# Side-chain replacements in a minibinder for a DUF2147 protein

The target is a DUF2147 domain-containing protein from Acetobacteraceae, possibly a single domain of it. Its binding site consists mostly of loops, with a little strand.

Target sequence: MTRRAAAGLLLALAAAPAAAQTEFAGTWRGAYVCAQGNTAVALTIEPRKDGSVSALFHFEAAPDNPDVPMGCFEMQGRAGDTSGAIALRPVRWLRRPANYVMVGLDGAISADGGRIQGVVRGPGCTAFRVERSAGPPGGEACRAGAPLLSLR

Starting binder, 92 residues: QEDESSFDFSGLDPELLSRMYDQINEKVKSVIASGNKSKEAESTLFVSYMVLPRIKKALDNPSPESLARVKRQFKFLFKHPPEYKEEYKKLQ

Structure prediction before any mutation:
Amino acid sequence: MTRRAAAGLLLALAAAPAAAQTEFAGTWRGAYVCAQGNTAVALTIEPRKDGSVSALFHFEAAPDNPDVPMGCFEMQGRAGDTSGAIALRPVRWLRRPANYVMVGLDGAISADGGRIQGVVRGPGCTAFRVERSAGPPGGEACRAGAPLLSLR
Amino acid sequence: QEDESSFDFSGLDPELLSRMYDQINEKVKSVIASGNKSKEAESTLFVSYMVLPRIKKALDNPSPESLARVKRQFKFLFKHPPEYKEEYKKLQ
């Protein structure tokens, strides 16, 4: 009589990769460089239940580059597997200064969890660096869809 | 190391800046009129729109500050990936 090896039952233990994207959650502040020069940014990252992330990219003038207008756009992406990596791609403008373009981000979180830095994907772009912020979420008017016309 | 001082402000030619302004505007008009929607065309337009106001400010109100801003724009463009650097050089 033949002995059959028991078919391995892989328990689908809660594949909760939420830990990866949760380390990015919150507001991050710093700067990036594109064709307009050095630019201040607040990046607010929200993890999603499906393991992806959404983000609000809120940029404004840096002290050394005061002519840059404020703008903001939504991003989506995901945390990498185990390397502390994050990739964000632009989705849509919430507030667009004339002739500006949206950019992508490819970065990594520091070992102490306090910094994200990496490459900006866009024309004339180089790098970004942001640090975890204890202050209020950046770009709140942009997140709310800023229907500013009725409040004047 | 010496790139920041390589642009000679004492010899900066307003005629050169005016020619650059005109050439960049002509390129922008040509790209728009052609309907070219390639990634290269969109990059050219964005970079042009970031540089033009600073060149115009330097033409309208020349100062060490306005000239330095134009110089910083060119330093960023020349340090970027070759496609952006080469595109901008074609405008000069």

The binder meets the site with helices 2 and 3. Each variant makes replacements in the running best, initially this starting design, and is compared with it. All structures and binding effects here are model predictions, and experiments might show something different.

## p.Phe46Ser

What happens when serine replaces Phe46, which rests on the target's Ala35, Tyr100, Val101 and Pro123 from helix 2?

The replacement is predicted to be very harmful, and no reliable binding position emerges. Serine is probably too small to cover this largely nonpolar patch.

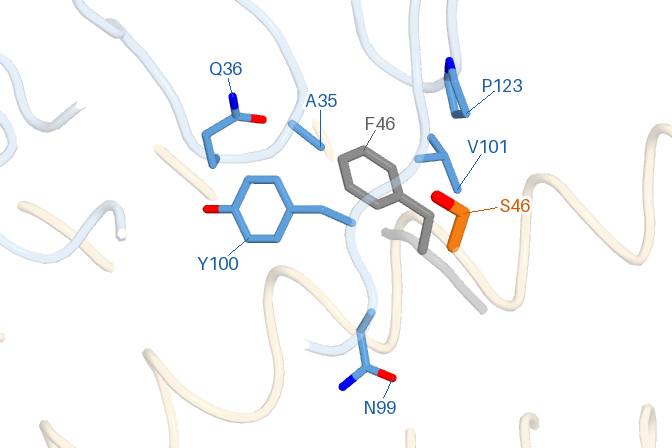
p.Phe46Ser near Ala35, Tyr100, Val101 and Pro123, with the old side chain gray, the new one orange and target residues blue. These views use one predicted model apiece and draw its polar contacts as dashes; the discussion ignores those that don't recur across predictions.

## p.Leu77Asn

Leu77, in helix 3, has no lasting contact with the target. How does asparagine fare there?

It is predicted to be harmful, leaving the binder's placement uncertain. The contacts do not explain why.

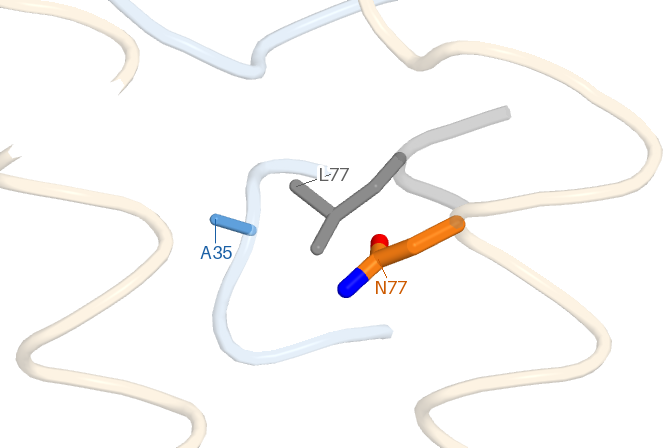
p.Leu77Asn beside the target's Ala35.

## p.Phe46Ile, p.Tyr49Gln, p.Met50Asn, p.Arg54His

Alongside Phe46, Tyr49 touches the target's Asn99, Met50 lies against its Ala35, Gln36 and Tyr100, and Arg54 hydrogen-bonds to its Asn65 and Gln36 backbone. What follows from changing them all?

The set is predicted to be very harmful, with no dependable docking. Shrinking so much of helix 2's binding face probably removes packing, though no single replacement can be blamed.

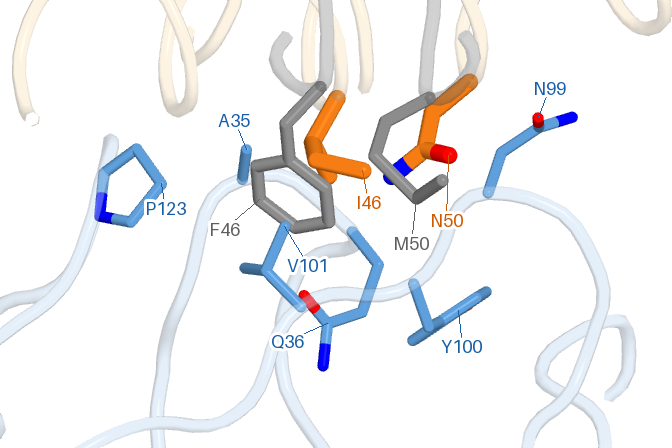
p.Phe46Ile and p.Met50Asn on the earlier pose, near the target's Ala35, Gln36 and Tyr100.

## p.Arg54Tyr, p.Arg72Met, p.Phe76Tyr

These replace the hydrogen-bonding Arg54 and, in helix 3, Arg72, which lacks a stable contact, and Phe76, which touches the target's Val33 and Gly37. What is their joint effect?

It is predicted to be strongly harmful, and the complex is poorly defined. Losing positive charges near the target's Asp64 and Asp67 may contribute.

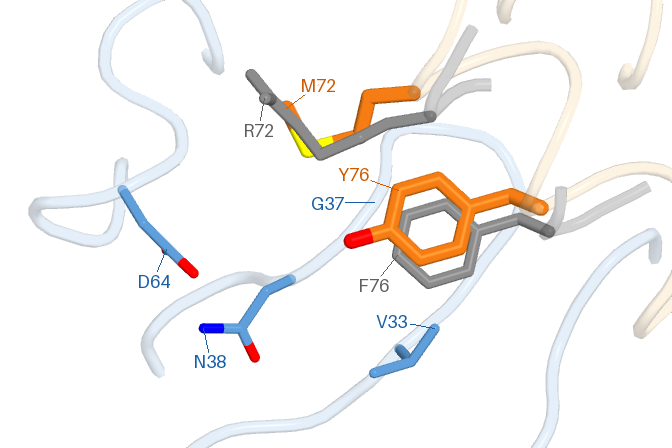
p.Phe76Tyr and p.Arg72Met on the earlier pose, near the target's Val33, Gly37 and Asp64.

## p.Phe46Ile, p.Tyr49Asn, p.Pro81Lys, p.Tyr84Thr

Phe46 and Tyr49 lie against the target, while the loop residues Pro81 and Tyr84 make no regular contact. How does replacing both pairs turn out?

This variant is predicted to be very harmful and has no convincing bound position. The lost interface rings are the likeliest cause.

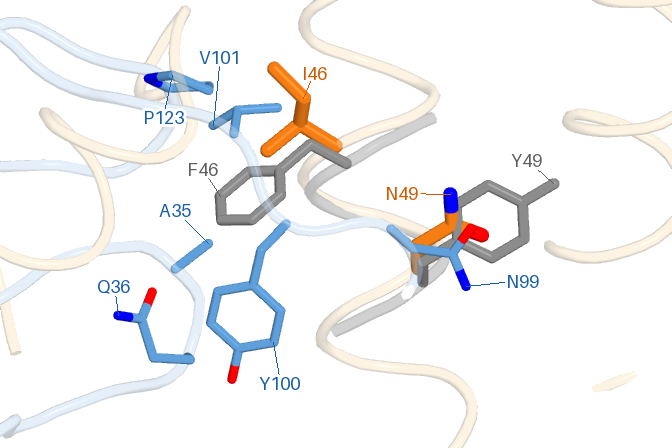
p.Phe46Ile and p.Tyr49Asn on the earlier pose, near the target's Asn99, Tyr100 and Pro123.

## p.Phe46Leu, p.Ser63Thr, p.His80Gln, p.Tyr84Phe

What if leucine takes Phe46's place on the nonpolar patch while loop residues also change? Of those, only His80 reaches the target, grazing Gly124.

The combination is predicted to be severely harmful, and docking becomes unreliable. Leucine is hydrophobic but may lack the broad, flat face needed, although the loop replacements could also matter.

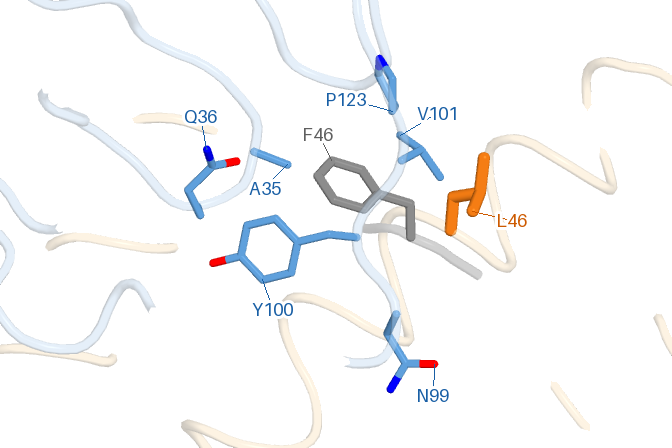
p.Phe46Leu near the target's Ala35, Tyr100, Val101 and Pro123.

## p.Ser43Asn

Ser43, in helix 2, touches the target's Pro123. What does a larger polar side chain do?

Asparagine is predicted to be harmless but no improvement, so it is not kept. It still meets Pro123, and the binder's Phe76 gains contact with the target's Thr126. There seems to be room for either side chain.

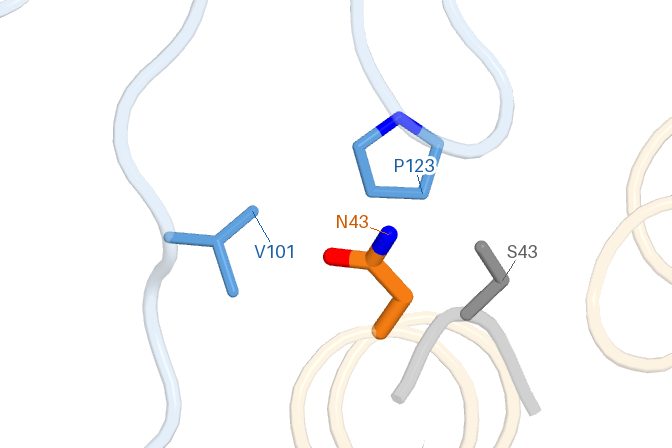
p.Ser43Asn beside the target's Val101 and Pro123.

## p.Tyr49Phe

Tyr49 rests against the target's Asn99. What happens when it loses just its hydroxyl?

The loss is predicted to be very harmful, and the model cannot place the binder with confidence. A polar tip may suit the polar Asn99, but no hydrogen bond is seen from Tyr49, so the contacts leave this largely unexplained.

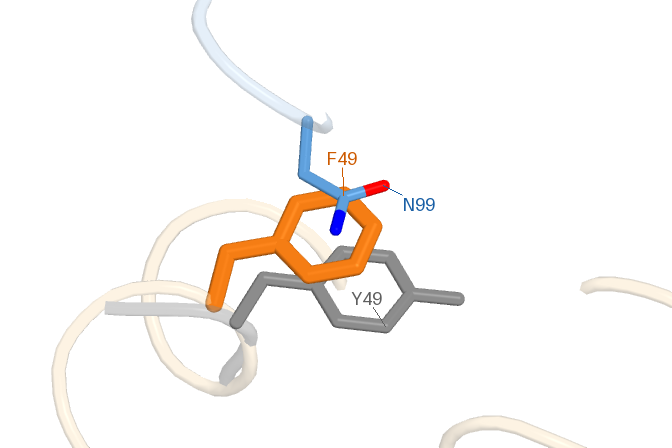
p.Tyr49Phe on the earlier pose, beside the target's Asn99.

## p.Phe46Glu, p.Tyr49Arg, p.Arg54Glu

How does the binder respond when its packing residues Phe46 and Tyr49 become charged and the hydrogen-bonding Arg54 reverses its charge?

Together these are predicted to be very harmful, with no settled binding position. Glu46 would put charge on a nonpolar patch, and the target's Asp67 may repel Glu54.

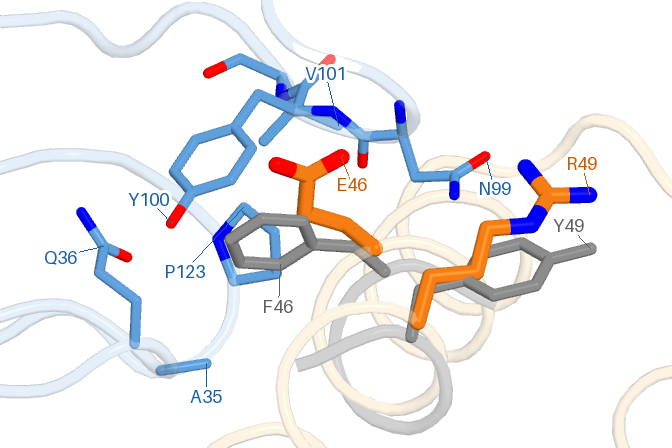
p.Phe46Glu and p.Tyr49Arg on the earlier pose, near the target's Asn99, Tyr100 and Val101.

## p.Ser43Gly, p.Phe46Glu, p.Tyr49Lys, p.His80Glu

Ser43, Phe46 and Tyr49 span the target from Pro123 to Asn99, and His80 brushes its Gly124. What do glycine and charged side chains do here?

They are predicted to be highly harmful, leaving the arrangement in doubt. Ring packing is presumably lost, and glycine may loosen helix 2.

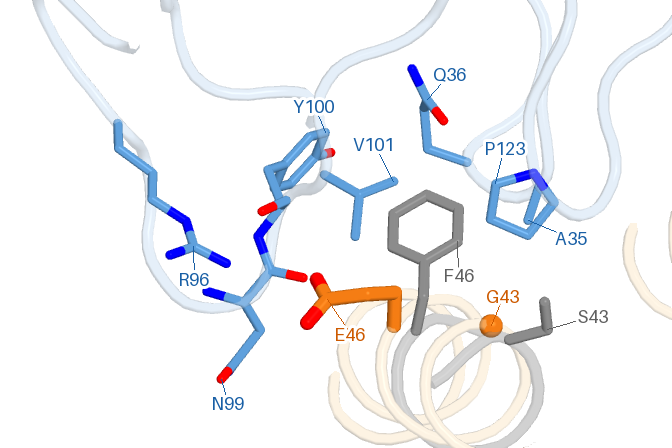
p.Phe46Glu and p.Ser43Gly on the earlier pose, near the target's Tyr100, Val101 and Pro123.

## p.Ser10Asp, p.Phe46Tyr, p.Arg54Lys, p.Lys57Leu

Phe46 covers the nonpolar patch and Arg54 bonds to the target's Gln36 and Asn65, while Ser10, in a loop, and Lys57, in helix 2, have no lasting contacts. What comes of this set?

It is predicted to be helpful and becomes the running best. Tyr46 keeps the ring's packing and adds a hydrogen bond to the target's Gln36. Lys54 gives up arginine's bonds and lies against the target's Asp67, while Asp10 and Leu57 make no regular contact.

The binder shifts, bringing Met50 to the target's Asn99 and Arg72 to its Pro66. Phe76 leaves the target's Val33, and the binder's Glu65 comes near the like-charged Asp67. Tyrosine's extra bond plausibly helps, but its contribution is not isolated.

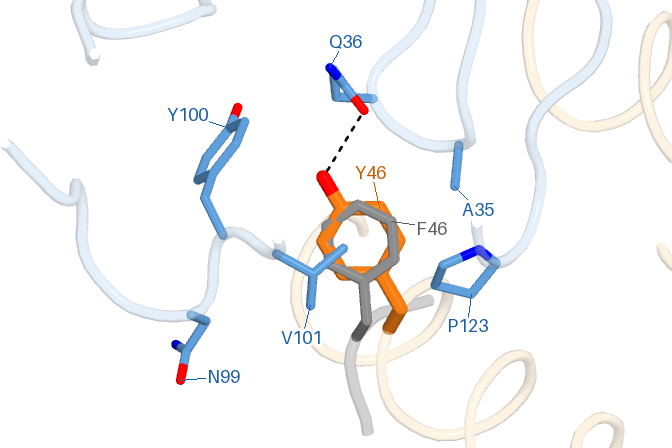
p.Phe46Tyr near the target's Ala35, Gln36, Tyr100, Val101 and Pro123.

## p.Tyr46His, p.Lys54Arg, p.Phe76Leu

Tyr46 now covers the patch, Lys54 touches the target's Asp67, and Phe76 meets its Gly37, Asn38, Asp64 and Asn65. How does replacing them work out?

The result is predicted to be very harmful, with no trustworthy docking. Since the starting design accommodates Arg54, the smaller side chains at 46 and 76 are likelier causes.

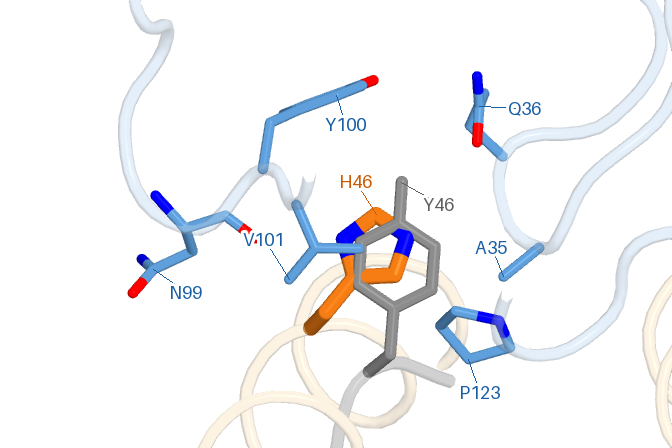
p.Tyr46His near the target's Ala35, Gln36, Tyr100 and Pro123.

## p.Pro53Lys

Pro53 sits within helix 2 without consistently touching the target. What does lysine do there?

This replacement is predicted to be helpful and joins the running best. Lys53 lies against the target's Asp67 and hydrogen-bonds to its backbone. The binder shifts again: Tyr46 bonds to the target's Ala35 backbone, Val47 reaches its Pro123 and Glu42 its Val101. The binder's Glu65 moves away from Asp67, although Arg69 loses its salt bridge there.

Lysine's reach and charge probably suit this acidic loop, and removing proline may also make the helix more regular.

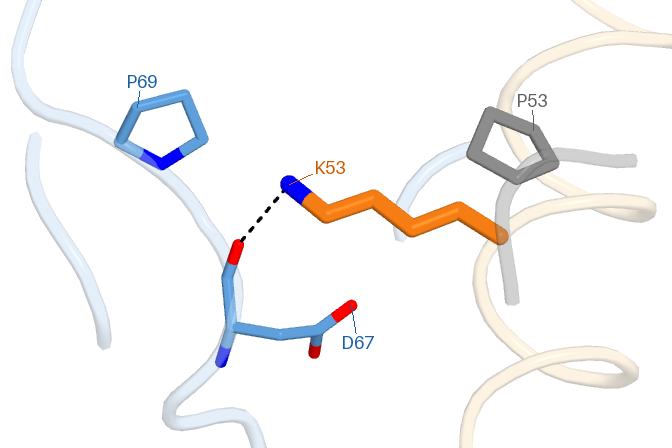
p.Pro53Lys beside the target's Asp67 and Pro69.

## p.Tyr49Pro, p.Arg69Glu, p.Arg72Asp

Tyr49 touches the target's Asn99, while in helix 3 Arg69 rests on its Pro66 and Arg72 bonds to its Asp64 backbone. What follows from a proline and two charge reversals?

The variant is predicted to be very harmful, and its placement is unresolved. Proline may distort helix 2, and the acidic loop probably repels the new carboxylates.

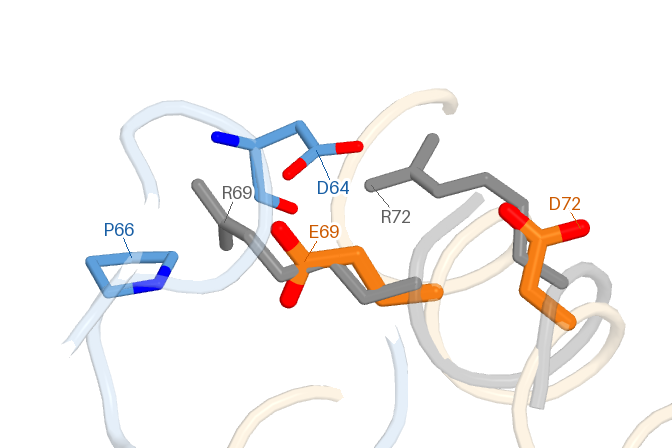
p.Arg69Glu and p.Arg72Asp on the earlier pose, near the target's Asp64 and Pro66.

## p.Val47Ile

Val47, in helix 2, touches the target's Ala35 and Pro123. What does an extra carbon do?

It is predicted to be harmless, without a clear gain, and the running best stays unchanged. Ile47 keeps the same partners, while Phe76 picks up the target's Cys34 and Gly124. Either branched side chain appears to fit.

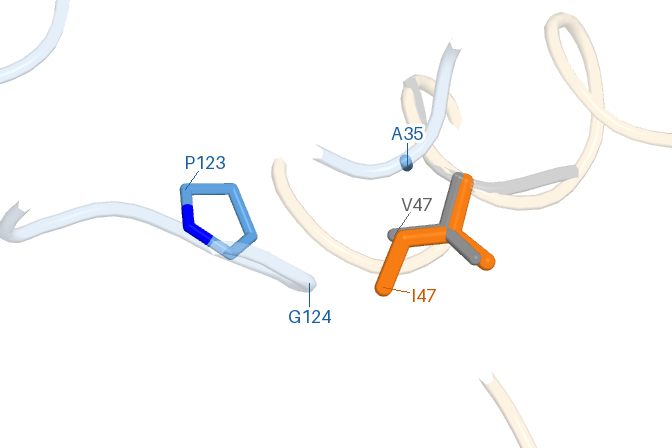
p.Val47Ile near the target's Ala35, Pro123 and Gly124.

## p.Val47Ile, p.Gln73Ala, p.Leu77Asn

Val47 and Leu77 both now touch the target's Ala35, and Gln73, in helix 3, hydrogen-bonds to its backbone. How do these replacements act together?

They are predicted to be helpful, and all enter the running best. Ala73 has no lasting contact, but Asn77 takes over the bond to Ala35. Ile47 retains only the target's Pro123, Phe76 gains its Ala35 and Gly124, and Glu42 leaves its Val101.

Asn77 alone was predicted to harm the starting design, so context matters. Shortening residue 73 may free the backbone for asparagine, though the earlier shifts could also be responsible.

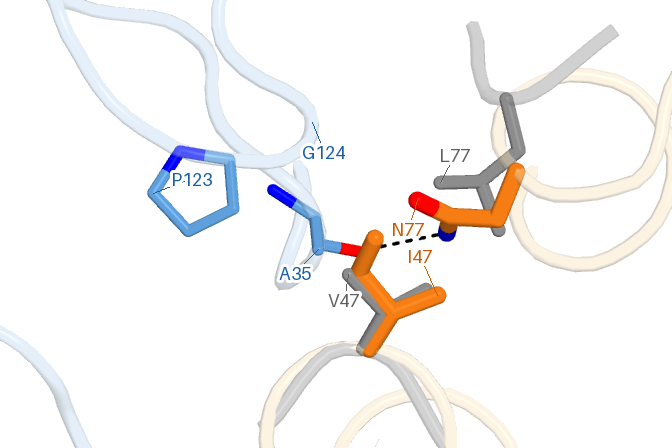
p.Val47Ile and p.Leu77Asn near the target's Ala35, Pro123 and Gly124.

## p.Glu87Lys

Glu87, in helix 4, makes no regular contact with the target. What does reversing its charge do?

The reversal is predicted to be very harmful, leaving no dependable complex, and is discarded. Interface contacts offer no explanation.

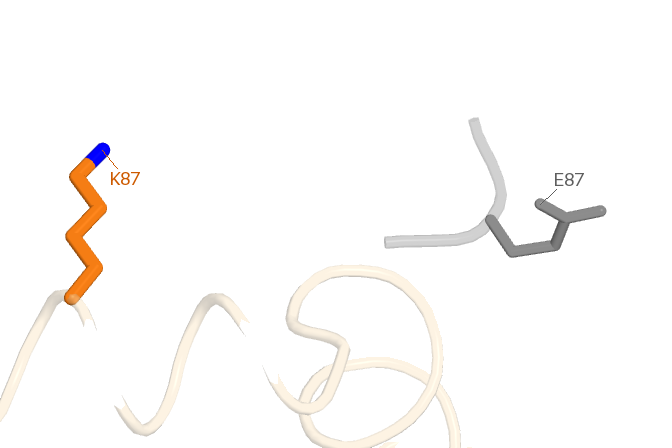
p.Glu87Lys on the earlier pose, with no target residue near enough to draw.

## The overall best design

The best design carries p.Ser10Asp, p.Phe46Tyr, p.Val47Ile, p.Pro53Lys, p.Arg54Lys, p.Lys57Leu, p.Gln73Ala and p.Leu77Asn. It is predicted to bind far better than the starting design, with a confidently modelled interface.

Final sequence: QEDESSFDFDGLDPELLSRMYDQINEKVKSVIASGNKSKEAESTLYISYMVLKKIKLALDNPSPESLARVKRAFKFNFKHPPEYKEEYKKLQ

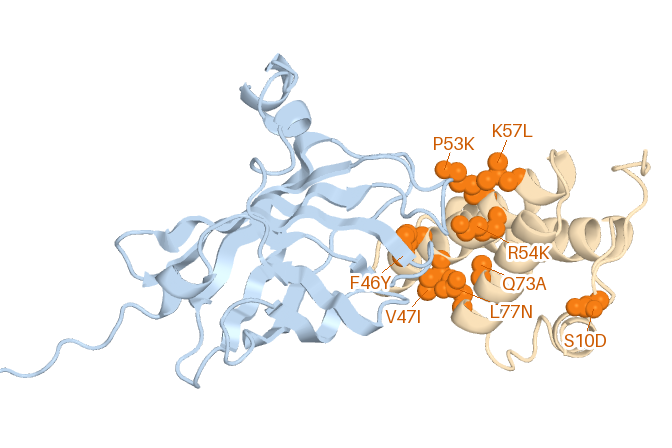
The final complex, with the target pale blue, the binder pale orange and side chains differing from the start as orange spheres.

## What this target wants

The predictions favor a large aromatic ring at binder position 46, over the target's Ala35, Tyr100, Val101 and Pro123, with tyrosine also bonding to Gln36. Around it, they favor tyrosine at 49 against the target's Asn99, methionine at 50, valine or isoleucine at 47, and serine or asparagine at 43.

Toward the target's Asp64 to Asp67 loop, they favor long, positive side chains: Lys53, Arg69 and Lys54, which in the final model forms a salt bridge with Asp67 and bonds to Gln36 and Asn65. On helix 3, Phe76 covers the target's Val33 to Ala35, Gly124 and Thr126, and Asn77, accompanied by Ala73, bonds to the Ala35 backbone.

The predictions disfavor small, aliphatic or charged residues at 46, acidic residues facing the acidic loop, and proline in this stretch of helix 2, though much of that evidence comes from combined replacements. They also disfavor removing Tyr49's hydroxyl or placing lysine at 87.